The target, a response regulator receiver protein from Cyanophyceae: MEILVIDYDEYSLLLIDDFLTLNNFQVLTANNARTGLQIAREQQPDLIICELNLPRLSGYEVLRILRSEPSTAGIPFWFLSFEADMATRRRALQQGADGYFTKPINLNELLSAIRDRF

The starting design, a 91-residue minibinder: MSEAERRRKRRLLSLYRVMIAQMMLEGDPEYAADASADLIDKVRANAGVIGDDAREIIDGAERIRDPRADDPERRRQLIRDLIRLVSRRLQ

The site centred on a helical stretch of the target, where Y11, L14, L15, F19 and L22 made a mostly hydrophobic surface, interrupted by polar S12 and acidic D18. Nearby, a target loop carried P104 and I105. The binder laid its first helix across this surface, while its fourth helix reached the target's Y11.

All structures and binding effects described here were computed rather than measured. At each step, a script mutated the baseline, meaning the best design so far.

Step 1 tried Q22W in the first helix, and the resulting binder was predicted to fall far short of the baseline. The glutamine had rested against target L15 and hydrogen-bonded to the backbone of target I105. With tryptophan, no reliable binding pose emerged. Its bulky, rigid ring may have been unable to reproduce that backbone bond.

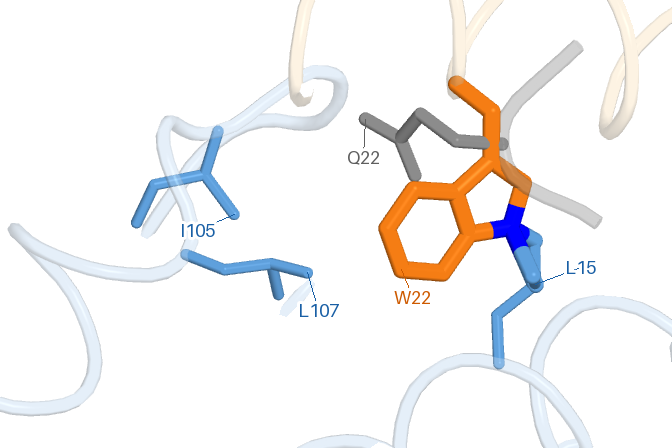
Q22W, with the old side chain in gray, the new one in orange, and target residues L15, I105 and L107 in blue. Dashes in these pictures mark polar contacts in a single prediction; the description keeps to bonds found in a majority of the models.

In step 2, the predicted effect of Q22V was much weaker binding. Valine is short and has no polar side-chain group to offer the backbone of target I105, and the binder's placement again became uncertain. Excess bulk alone could therefore hardly explain this position's sensitivity.

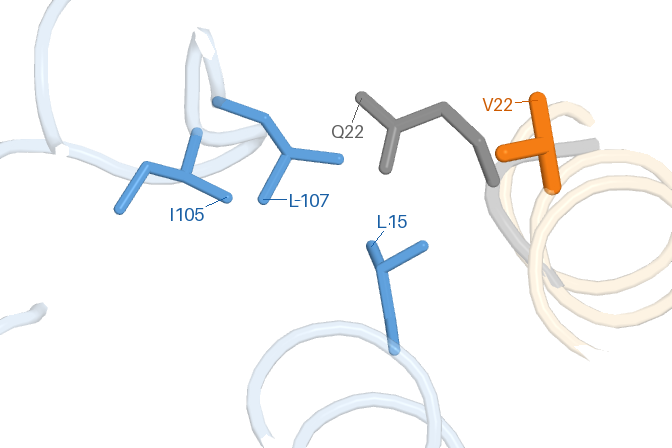
Q22V beside target residues L15, I105 and L107.

With Q22M in step 3, the modelled complex was far looser than the baseline's. Methionine comes close to glutamine in size and flexibility and could plausibly lie against target L15, yet it gave no dependable pose. Together, these substitutions suggested that what mattered was the amide and its bond to the target loop, and Q22 stayed.

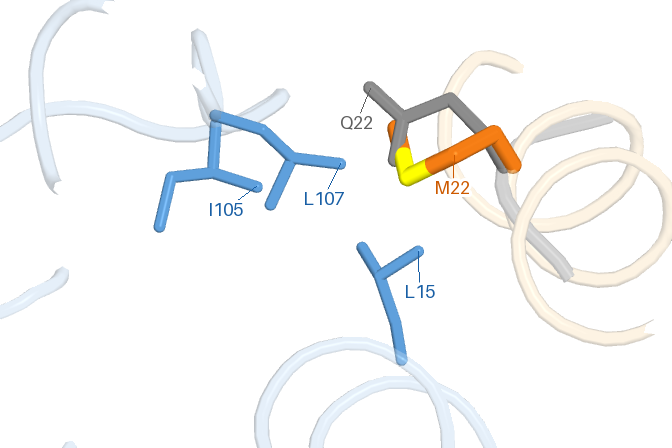
Q22M laid onto the earlier design's pose, with target L15, I105 and L107.

Step 4, R17K, was expected to weaken the complex greatly. In the first helix, R17 had leaned on target L14 and formed a salt bridge with target D18. Lysine kept the charge, but the binder had no clear docking position. Arginine's longer reach and broad guanidinium group probably counted as well.

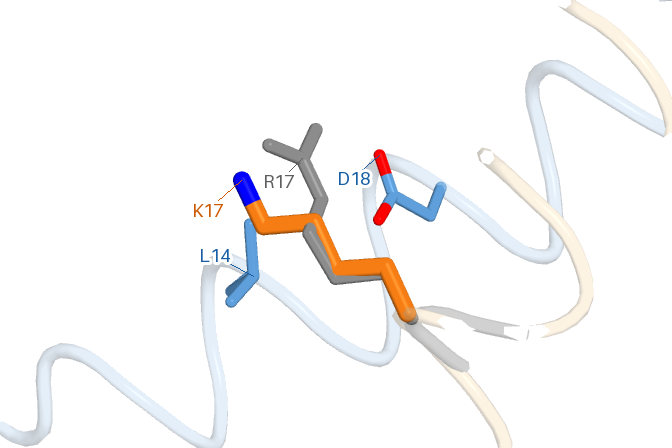
R17K superimposed on the earlier design's pose, with target L14 and D18.

When the binder took on A35S and R80E in step 5, its complex was predicted to form more readily. Position 35, in the second helix, had no consistent contact with the target before or after. In the fourth helix, R80 had lain against target Y11; glutamate kept that contact and added a hydrogen bond, as suits a carboxylate near a tyrosine hydroxyl. That may have helped, though neither mutation was tested alone. Both entered the baseline.

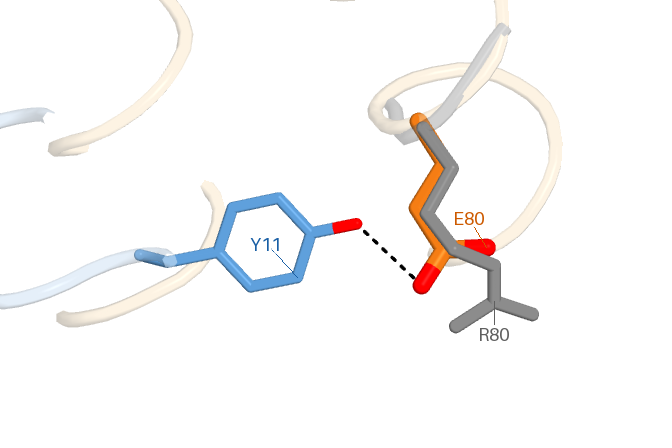
R80E next to target Y11.

The binder bearing V18Y, in step 6, badly underperformed this new baseline in the prediction. V18 had sat in the middle of the site, among target L15, D18 and F19. Tyrosine left the binder without a convincing pose, presumably because its ring needed more room than the facing helices allowed.

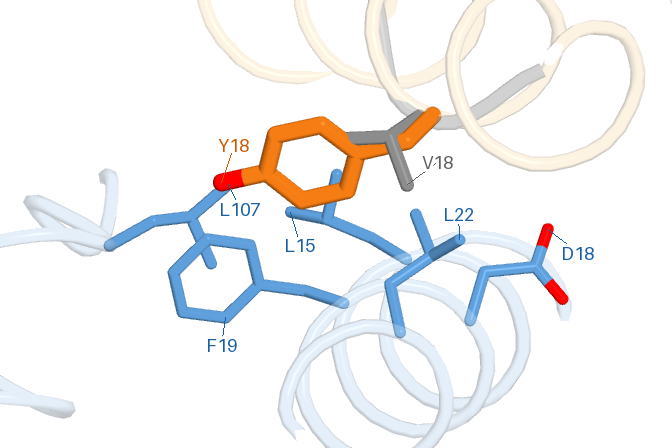
V18Y laid onto the earlier design's pose, with target L15, D18, F19, L22 and L107.

Step 7 combined S14V and M24D, and their expected effect was far weaker binding. Along the first helix, S14 had touched target L22, and M24 had touched target Y11. The variant could not be placed with confidence. Aspartate is a poor substitute for methionine against an aromatic ring, and branched valine may have crowded its neighbours, but either change could have been responsible.

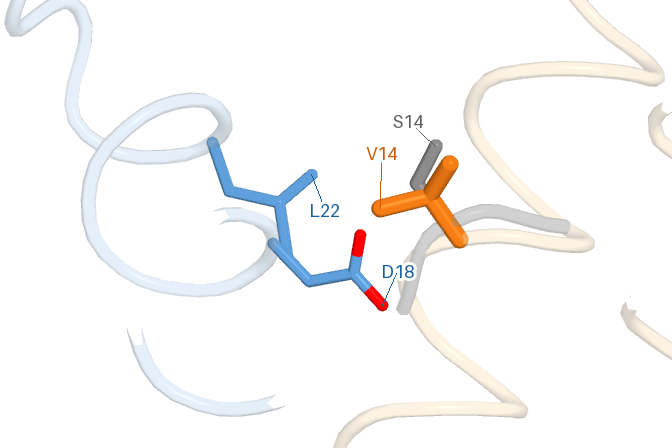
S14V with target D18 and L22.

In step 8, the complex formed with M24L was predicted to be tighter than the baseline's. Leucine met target Y11 as methionine had, while binder E80 lost its hydrogen bond to that tyrosine, so the contacts did not explain the gain. Perhaps a less flexible hydrophobic side chain fitted the ring at lower cost. M24L was carried forward.

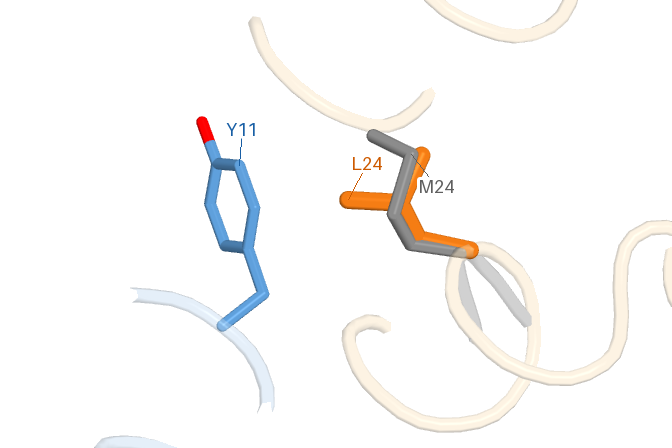
M24L beside target Y11.

Step 9 paired S14H with E80F, which together were expected to weaken the complex severely. Serine had been in contact with target L22 and glutamate with target Y11; with rings at both positions, no trustworthy arrangement appeared. Crowding was a plausible cause, though it could not be assigned to either mutation.

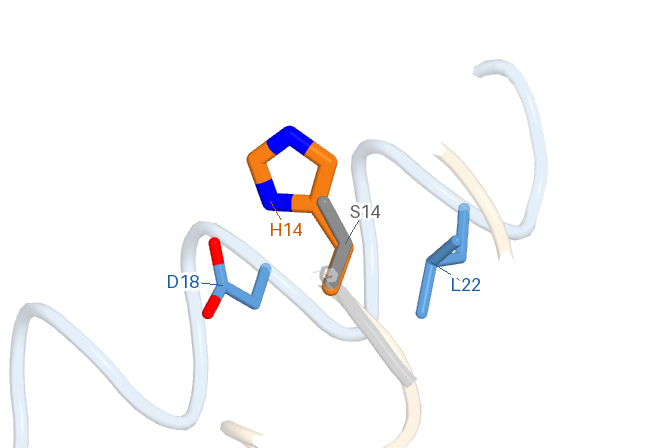
S14H with target D18 and L22.

Once the binder underwent A21T in step 10, the complex was predicted to assemble more readily. In the first helix, alanine had reached only target L15, whereas threonine touched both L15 and Y11. The larger side chain seemed to fill spare space between them. A21T joined A35S, R80E and M24L in the baseline.

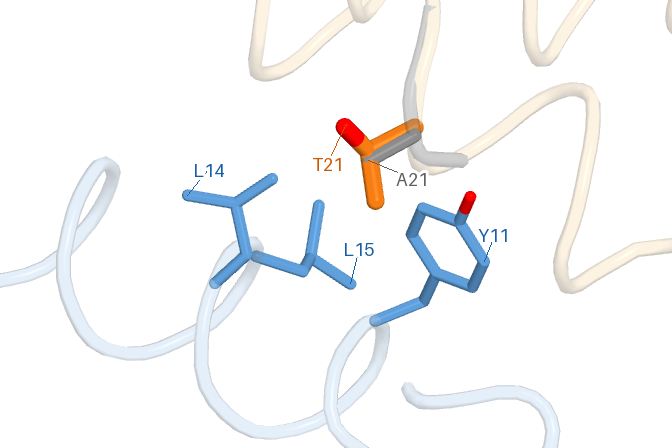
A21T among target residues Y11, L14 and L15.

In step 11, the binder bearing E26Q was predicted to perform about like the baseline. Glutamate and glutamine both reached from the first helix to rest against target P104. They have nearly the same shape, and this contact apparently did not depend on charge. The baseline kept E26.

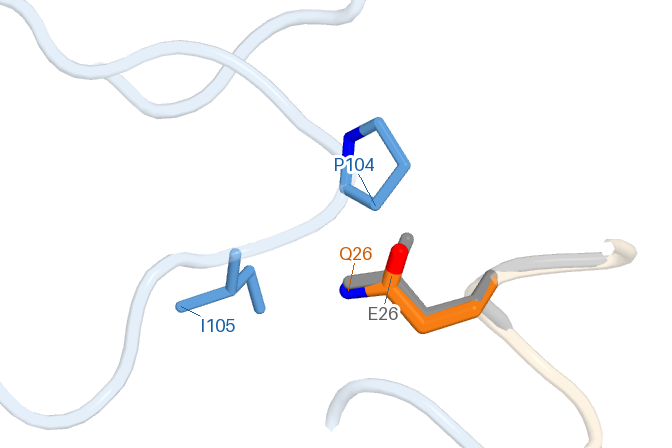
E26Q near target P104 and I105.

In step 12, the computed effect of L25F was weaker binding. Leucine had nestled against target Y11 and L15. Phenylalanine kept both and also reached target S12, but its binder neighbour E26 lost touch with target P104. The ring may have nudged this part of the helix away from the loop, and L25 was retained.

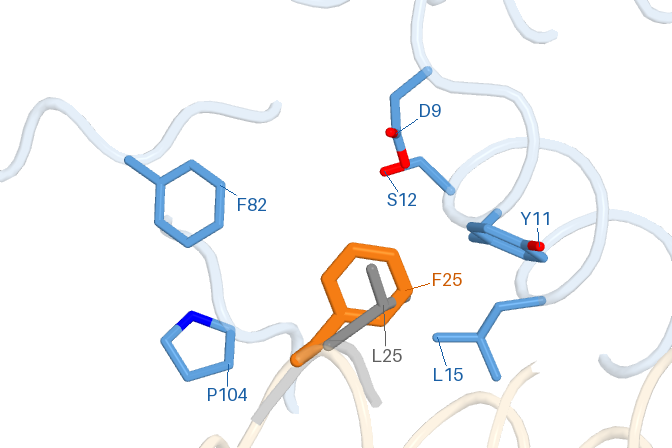
L25F with target D9, Y11, S12, L15, F82 and P104.

Step 13 introduced T21L and A69P, giving a modelled complex about as tight as the baseline's. Leucine added target L14 to threonine's partners, Y11 and L15, while position 69, in a binder loop, made no lasting target contact in either form. Elsewhere, binder E80 regained its hydrogen bond to Y11, and binder Q22 lost contact with L15. These gains and losses may have cancelled out. Neither mutation was kept.

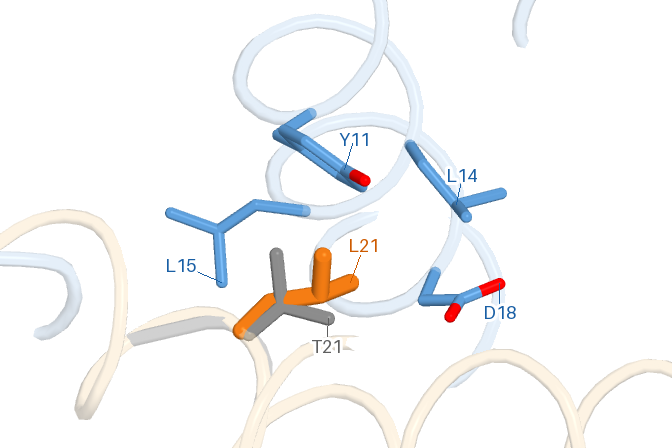
T21L among target Y11, L14, L15 and D18.

R17I, in step 14, was expected to leave the complex much weaker. Isoleucine is hydrophobic enough to suit target L14, but cannot replace arginine's salt bridge with target D18, and no well-defined pose was found. As with lysine, the result pointed to a need for arginine's particular combination of reach and charged tip.

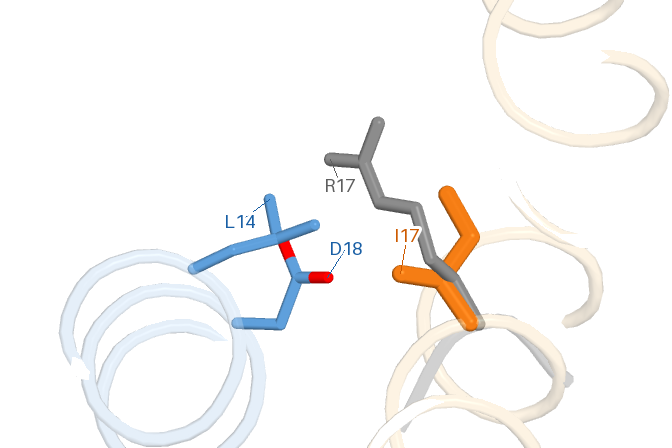
R17I laid onto the earlier design's pose, with target L14 and D18.

With S14I and R17N in step 15, the complex was predicted to form far less readily. The old residues had engaged target L22, L14 and D18, but the variant's position was too uncertain to assign new contacts. Short, neutral asparagine could have accounted for the loss, given the other substitutions of R17, so the effect of S14I remained unknown.

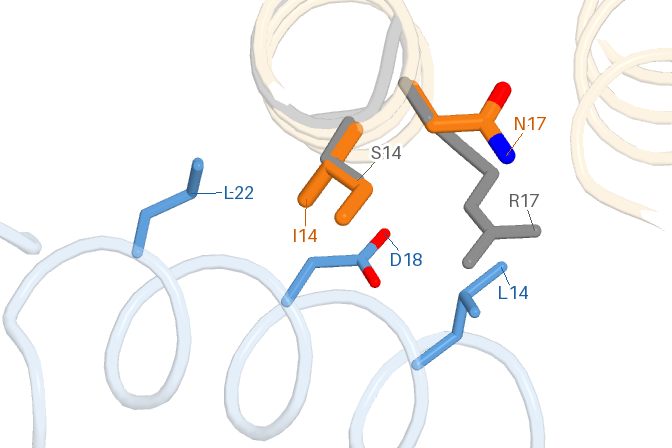
S14I and R17N superimposed on the earlier design's pose, with target L14, D18 and L22.

In step 16, the binder bearing I83H fell well below the baseline, a large predicted loss. Histidine still met target Y11 from the fourth helix, as isoleucine had, but binder E80 no longer touched that tyrosine. A flat, polar ring probably fitted this cluster less well than a branched hydrocarbon. I83 stayed.

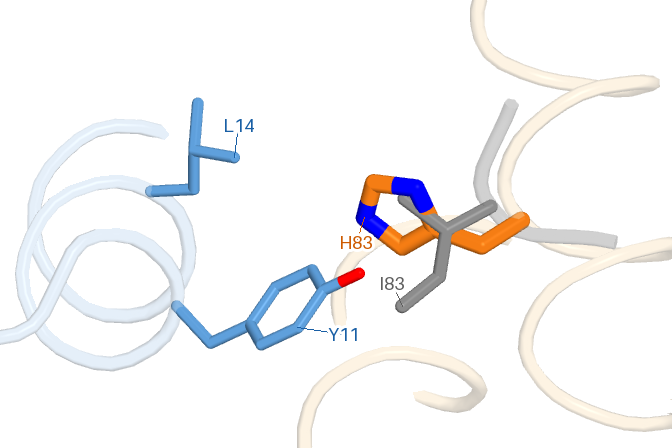
I83H beside target Y11 and L14.

The best design overall came from step 10. It carried A21T, M24L, A35S and R80E, had a confidently modelled interface, and was predicted to bind far better than the starting design.

Its sequence: MSEAERRRKRRLLSLYRVMITQMLLEGDPEYAADSSADLIDKVRANAGVIGDDAREIIDGAERIRDPRADDPERRRQLIEDLIRLVSRRLQ

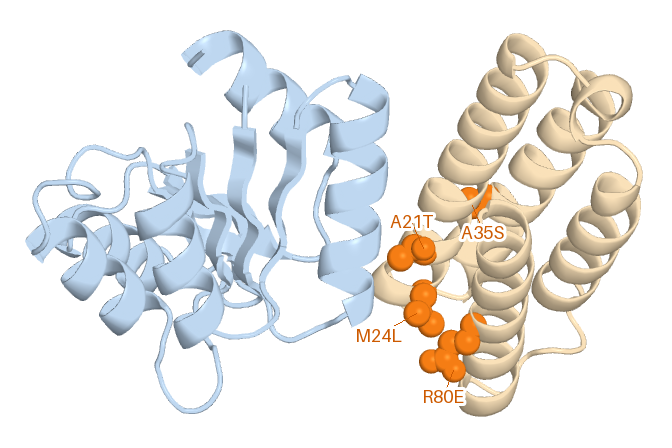
The whole final complex, with the target in pale blue, the binder in pale orange, and side chains that differ from the start as orange spheres.

For this target, the predictions favored a compact hydrophobic face anchored by specific polar side chains: binder R17 pairing with target D18, and binder Q22 bonding to the backbone of target I105. Even close substitutes, lysine and methionine respectively, fared very poorly. Between those anchors, valine at binder position 18 was strongly preferred to tyrosine.

Around target Y11 and L15, the predictions favored leucines at binder positions 24 and 25, isoleucine at 83, and something larger than alanine at 21, where threonine helped and leucine appeared tolerable. Glutamate at 80 was favored only as part of a pair with A35S, and position 26 accepted either glutamate or glutamine against target P104. Beside target L22, binder R11 went untested and S14 was never changed alone, so keeping both was the cautious choice. The changes to avoid were replacing either anchor, putting large aromatic rings at 18 or 25, and placing histidine at 83.